The surface this binder covers is mostly helical, lined with aromatic and aliphatic side chains and bordered by a proline-rich loop. It belongs to a tail fiber assembly protein from Enterobacterales, and the binder is a 117-residue nanobody. Every structure and binding effect described here was predicted by computer rather than measured.

The target sequence: KPHFVATFRAKADSEISWRQDAVDAGIATDEETSTLTQWKKYRVLLMRVDTSTAPDIEWPTPPAAQAR

The starting nanobody: EVQLVESGGGLVQPGGSLRLSCAASGGTISDLILGWFRQAPGKEREFVAAILTIFGVTAYADSVKGRFTISADNSKNTAYLQMNSLKPEDTAVYYCAKIGPRGPGDWGQGTLVTVSS

Modelled complex:
Amino acid sequence: KPHFVATFRAKADSEISWRQDAVDAGIATDEETSTLTQWKKYRVLLMRVDTSTAPDIEWPTPPAAQAR
Amino acid sequence: EVQLVESGGGLVQPGGSLRLSCAASGGTISDLILGWFRQAPGKEREFVAAILTIFGVTAYADSVKGRFTISADNSKNTAYLQMNSLKPEDTAVYYCAKIGPRGPGDWGQGTLVTVSS
Repeated sequence: KPHFVATFRAKADSEISWRQDAVDAGIATDEETSTLTQWKKYRVLLMRVDTSTAPDIEWPTPPAAQAR
Repeated sequence: EVQLVESGGGLVQPGGSLRLSCAASGGTISDLILGWFRQAPGKEREFVAAILTIFGVTAYADSVKGRFTISADNSKNTAYLQMNSLKPEDTAVYYCAKIGPRGPGDWGQGTLVTVSS
């Protein structure tokens, strides 16, 4: 169960919120707009990972391992 | 298409340290979510650590918090796992993976870490 998804989603929400406000108010810098786009991309990715792992992530079988 | 190669595994005494590397080719790591996973004999592969490379945001499994540190050096296109205070239960094959919409993928071949008491 990947706990990192919740951590990363919460961070993305925070970083998106104020940048979206700046864009909506017409005062966003180019950096703020670019960064907003990147965070939105990652939030979508994180939502897709979370959906695909209910209940668990399918893990591929590793190459033969010597450790037993 | 990104290819990942793990290295840095070996035999180490309990309490020792190792640094694993995950070198990427065929693409940049700078816009990826990368993770380290491990699989001990007879057990399922388990999550160890992940990093959102562009922003440096990290997450860890409870069993390794405070002992392991994941990092990325985008200029070297490489992610790292610094493992300190190693224990016998850390013995496993360690895998680096890109985490995408269908979960972890683009796995490396793995690097063996043995912590011998």

Each variant was built on the best design so far, called the baseline, and compared with it. Edits were kept only when they improved on it. The first baseline was the starting nanobody, which could not be placed on the target with confidence.

Ile33Leu, in the binder's CDR1, was expected to leave affinity about the same. Neither isomer gave a reliable pose, so there were no contacts to compare.

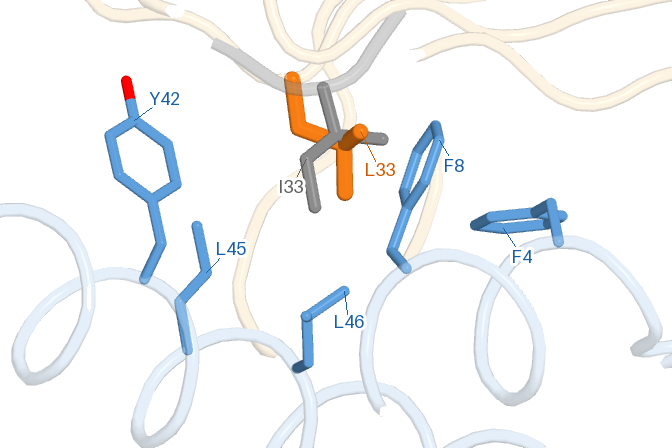
Ile33Leu, with the old side chain in gray, the new one in orange, and target Phe4, Phe8, Tyr42, Leu45 and Leu46 in blue. Throughout, dashed lines are the polar contacts of just the one model drawn; the text goes by what most predictions agree on, which may be fewer bonds.

Ile54Val, in CDR2, seemed inconsequential for predicted binding. The valine could be placed against target Tyr42, but that hydrophobic contact brought no clear advantage, and the baseline stood.

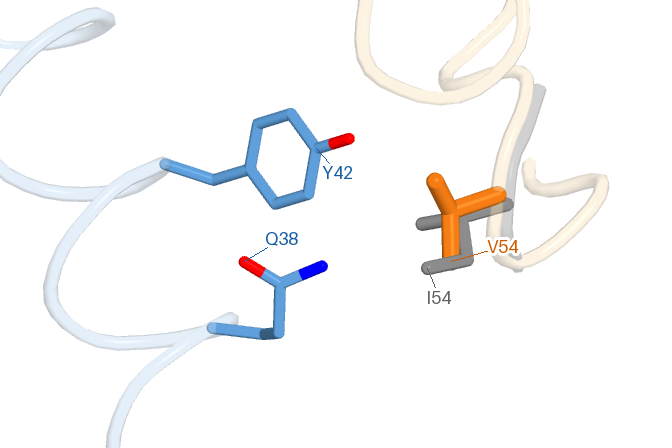
Ile54Val beside target Gln38 and Tyr42.

With Leu32Met + Leu52Phe in CDR1 and CDR2, the binder was predicted to bind worse. One side chain became more flexible and the other bulkier, but with no dependable pose before or after, the cause remained unclear.

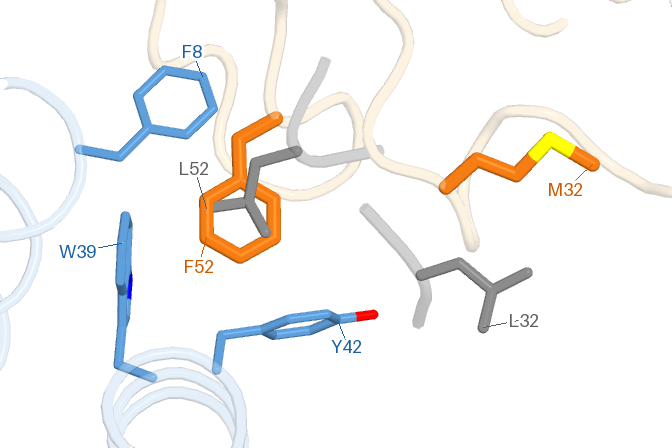
Leu32Met + Leu52Phe with target Phe8, Trp39 and Tyr42.

Ala59Gly + Arg102Tyr, in CDR2 and CDR3, made modelled binding worse. The pair removed a methyl group and traded a positive charge for a ring. Placement stayed uncertain, and neither edit could be singled out.

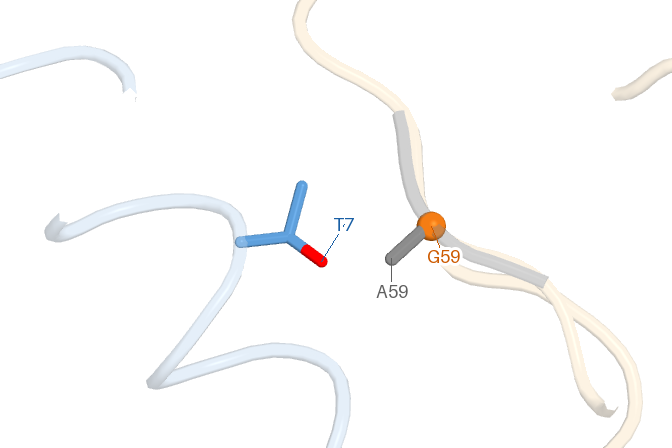
Ala59Gly near target Thr7, with the old binder laid onto the new pose.

For Phe55Asn, in CDR2, the prediction was weaker binding than the baseline. No trustworthy contacts were available, though the cost of swapping a ring for a small amide suggested that hydrophobic bulk mattered here.

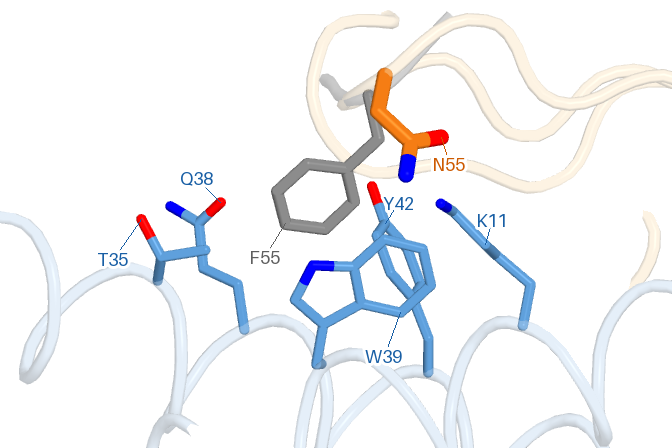
Phe55Asn among target Lys11, Thr35, Gln38, Trp39 and Tyr42.

The Pro101Asp variant, altered in CDR3, showed better predicted binding and became the baseline. The nanobody now had a credible pose, in which Asp101 rested against target Arg48 and made a backbone hydrogen bond to target Ser52. A negative charge may have suited the neighboring arginine, or removing proline may have let the loop settle.

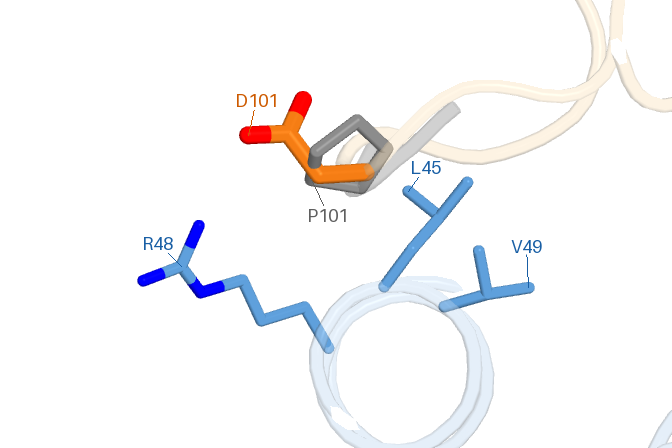
Pro101Asp beside target Leu45, Arg48 and Val49.

Phe55Tyr, in CDR2, was expected to lower affinity. The baseline's phenylalanine nestled among target Thr35, Gln38, Trp39 and Tyr42, whereas the tyrosine version could not be reliably placed. Together with the asparagine result, this suggested a site that prefers a wholly nonpolar ring.

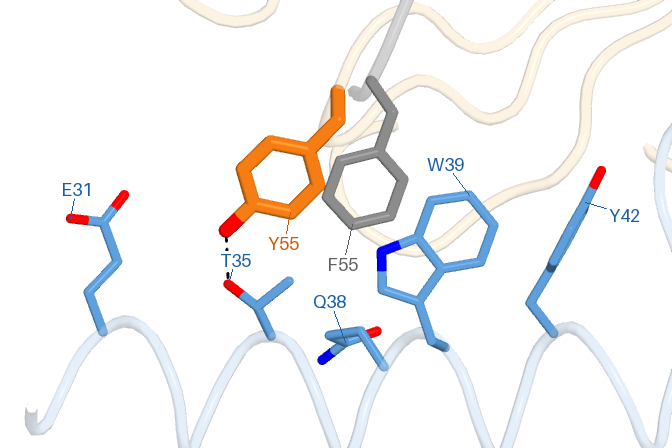
Phe55Tyr with target Glu31, Thr35, Gln38, Trp39 and Tyr42.

Gly103Arg, in CDR3, appeared favorable to predicted binding and was carried forward. The glycine had only grazed target Ser52, and the arginine found no lasting partner, but the pose moved. Binder Ser30, through its backbone, and Thr53 gained hydrogen bonds to target Tyr42, while binder Val57, Ala59 and Asp101 lost their packing against target Trp39, Thr7 and Arg48, respectively. The benefit was probably indirect, perhaps from a less flexible loop.

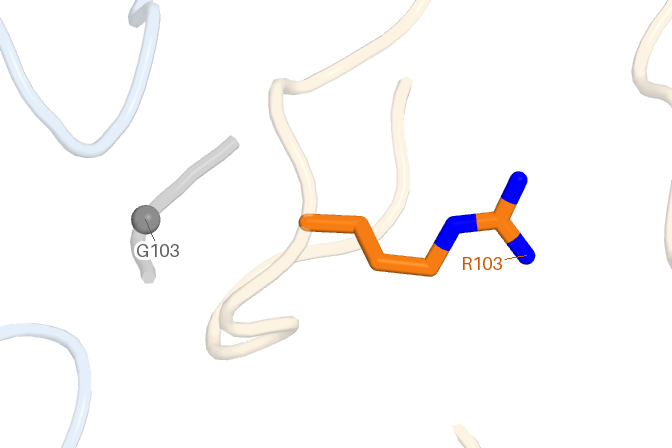
Gly103Arg, with the old binder laid onto the new pose and no target residue close enough to draw.

Leu52Ile, in CDR2, made the nanobody a poorer predicted binder. Both isomers lay against target Phe8, Trp39 and Tyr42, but binder Leu32 and Thr53 lost their backbone hydrogen bonds to that tyrosine. Isoleucine branches closer to the main chain, which may have disturbed the geometry those bonds needed.

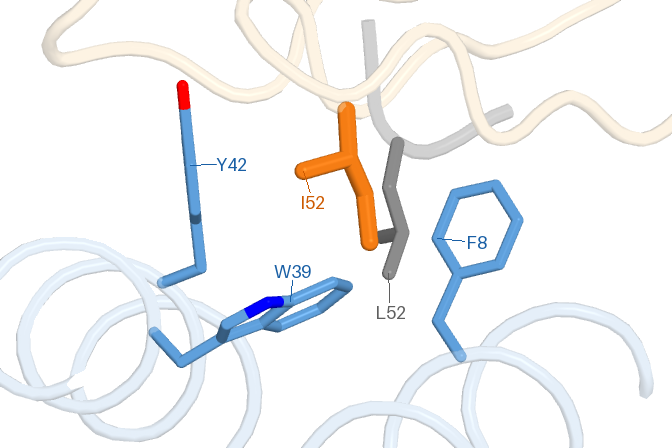
Leu52Ile against target Phe8, Trp39 and Tyr42.

For Ser30Gly, in CDR1, computed binding was essentially unchanged, so serine stayed. The position's backbone hydrogen bond to target Tyr42 faded to a light touch. Meanwhile, binder framework residue Arg45 gained packing against target Trp59 and a hydrogen bond to the backbone of target Pro60, possibly offsetting the loss.

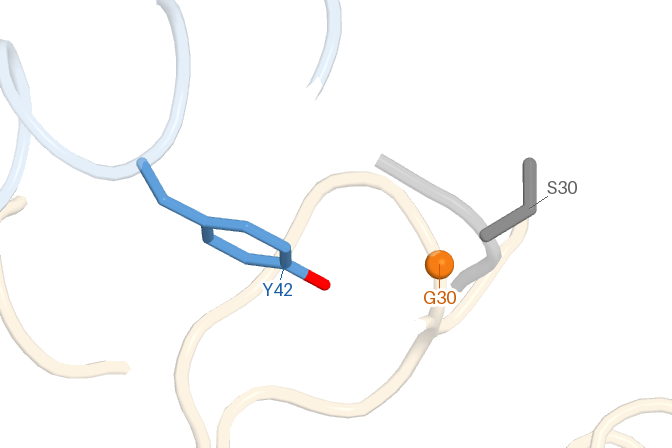
Ser30Gly next to target Tyr42.

The Ile33Phe variant, altered in CDR1, showed far poorer predicted binding. Isoleucine had fitted against target Tyr42, Leu45 and Leu46, and with phenylalanine the pose became uncertain. Although this patch is hydrophobic, it probably lacked room for a rigid ring.

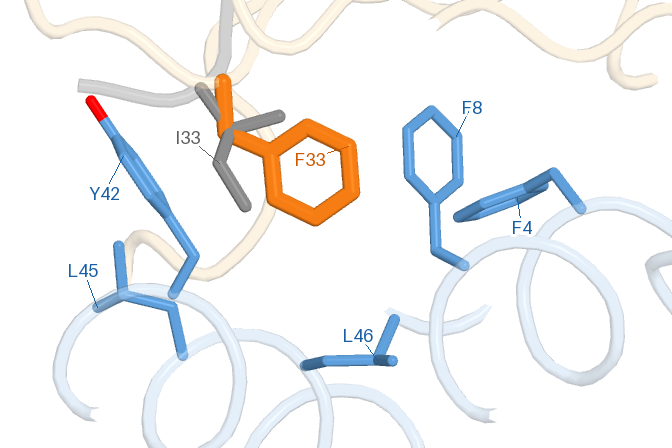
Ile33Phe among target Phe4, Phe8, Tyr42, Leu45 and Leu46.

Val57Pro, in CDR2, was expected to lower affinity sharply. Valine had leaned on target Phe8, while proline left no convincing pose. Proline restricts the backbone and removes its amide hydrogen, so the damage may have extended to the shape of the loop.

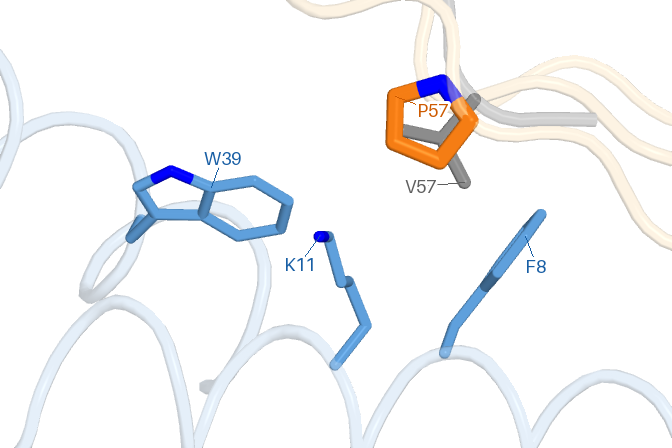
Val57Pro with target Phe8, Lys11 and Trp39.

Ile54Phe, in CDR2, seemed to favor modelled binding and joined the baseline. Like isoleucine, phenylalanine packed against target Gln38 and Tyr42 and made a backbone hydrogen bond to the latter. The pose shifted, costing binder Ser30 and Thr53 the hydrogen bonds they had gained earlier. A broad ring may have covered this surface better than isoleucine or valine could, though the contacts alone did not explain the gain.

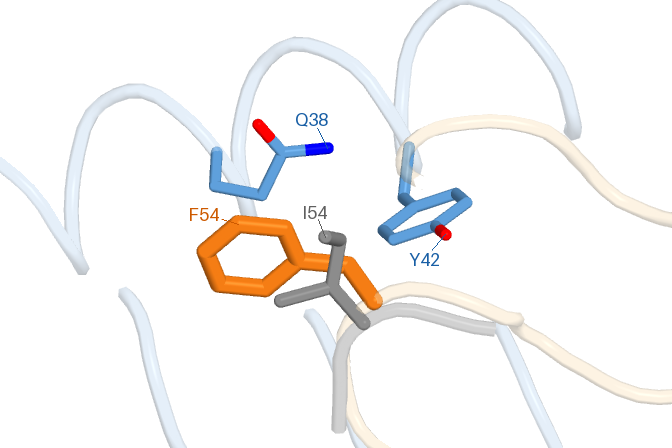
Ile54Phe beside target Gln38 and Tyr42.

With Arg102Lys in CDR3, the binder was predicted to bind about as well as before, and arginine stayed. As the pose moved, a glancing contact with target Arg48 gave way to one with target Ala54. Exchanging positive side chains at this fringe position apparently mattered little.

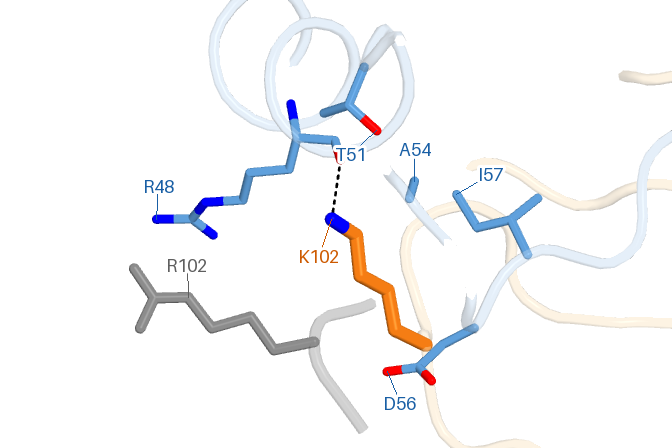
Arg102Lys near target Arg48, Thr51, Ala54, Asp56 and Ile57, with the old binder laid onto the new pose.

Leu32Ile + Ile99Val, in CDR1 and CDR3, made predicted binding better, and both edits were kept. Binder position 32 retained its backbone hydrogen bond to target Tyr42. Where Ile99 had met target Phe4, Val99 reached both Phe4 and Val49 in an adjusted pose. The smaller side chain may have allowed a closer fit, but neither edit was tested alone.

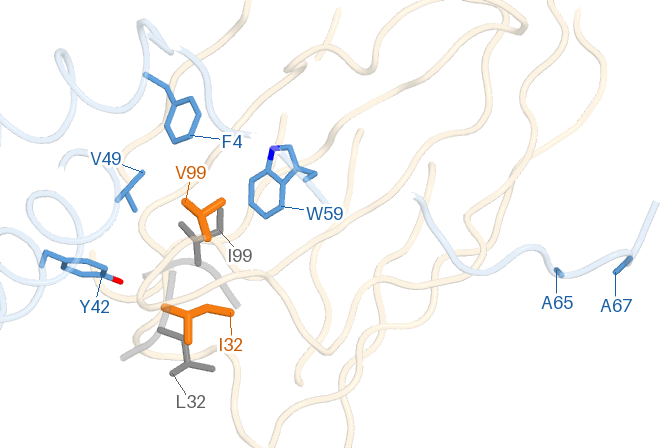
Leu32Ile + Ile99Val with target residues including Phe4, Tyr42, Val49 and Trp59.

For Gly100Glu, in CDR3, the prediction was binding on a par with the baseline, which kept its glycine. That residue had brushed target Val49, while glutamate lay against target Leu45 in a shifted pose. Any gain in packing may have been cancelled by bringing a charge near a hydrophobic surface.

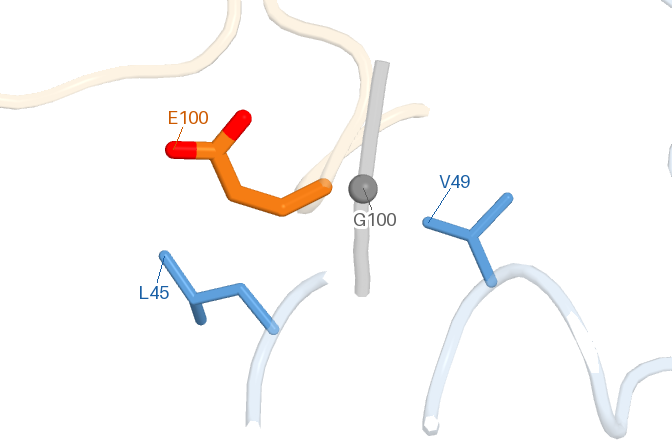
Gly100Glu beside target Leu45 and Val49.

The Phe54Tyr + Phe55Tyr variant, with two hydroxyls added to CDR2, showed much poorer computed binding. The pose moved, and binder Tyr54 kept its position's contacts with target Gln38 and Tyr42. Binder Tyr55 still met target Gln38, Trp39 and Tyr42 but lost Thr35. Phe55Tyr had already been unfavorable alone, making it a likely contributor, while the share of Phe54Tyr remained unknown.

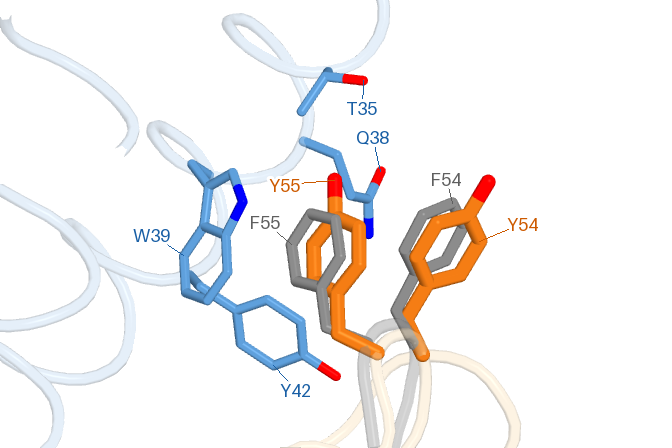
Phe54Tyr + Phe55Tyr with target Thr35, Gln38, Trp39 and Tyr42.

Asp31Phe + Asp101Pro, in CDR1 and CDR3, was expected to leave affinity roughly intact and was not adopted. Binder Asp31 had skimmed target Gln38 and Tyr42, whereas Phe31, in a shifted pose, packed against both, plus Lys41 and Leu45. Binder Asp101 by then had no stable contact, and the restored proline met target Arg48 and made a backbone hydrogen bond to Ser52. The added contacts brought no net gain. The edits may have offset each other, or the aspartate may have mattered less than it once did.

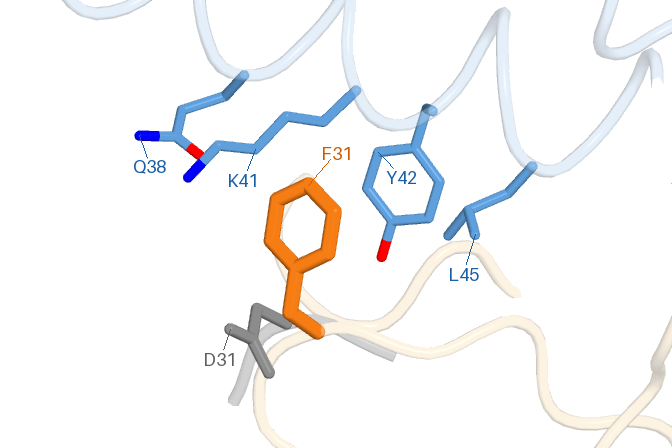
Asp31Phe with target Gln38, Lys41, Tyr42 and Leu45.

The best design overall carried Leu32Ile + Ile54Phe + Ile99Val + Pro101Asp + Gly103Arg. It was predicted to bind far better than the starting nanobody, with a confidently modelled interface.

Its sequence: EVQLVESGGGLVQPGGSLRLSCAASGGTISDIILGWFRQAPGKEREFVAAILTFFGVTAYADSVKGRFTISADNSKNTAYLQMNSLKPEDTAVYYCAKVGDRRPGDWGQGTLVTVSS

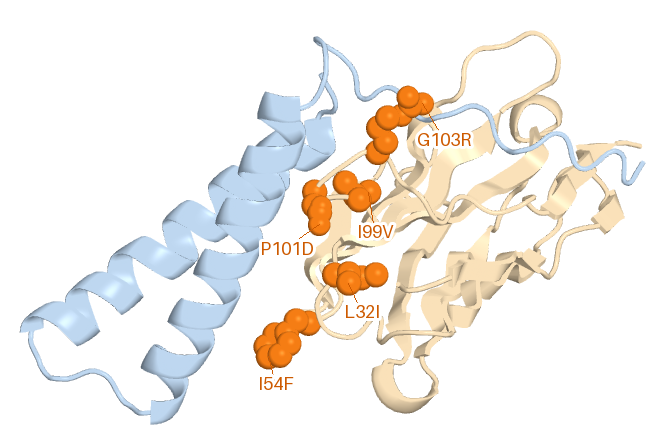
The final complex, with the target in pale blue, the binder in pale orange and side chains that differ from the start as orange spheres.

The predictions favor a binder that surrounds target Tyr42 with nonpolar side chains while offering it backbone hydrogen bonds, here from binder positions 32, 53 and 54. CDR2 carries much of the interface, with phenylalanines at 54 and 55 along the helix bearing target Gln38 and Tyr42, and leucine at 52 and valine at 57 against target Phe8 and Trp39. Aliphatic side chains suit binder position 33, beside target Tyr42 and Leu46, and position 99, beside target Phe4 and Val49. Around this core, binder Phe47, Ala50 and Ala59 cover target Phe4, and framework residues Phe37, Arg45 and Trp107 meet target Trp59.

In CDR3, the predictions favored Asp101 and Arg103 when they were introduced, although neither holds a steady contact in the final complex. They argue against asparagine or tyrosine at binder position 55, phenylalanine at 33, isoleucine at 52 and proline at 57. Extra contacts around the rim offered little predicted benefit, whereas a single hydroxyl or a relocated methyl group in the core was enough to weaken modelled binding.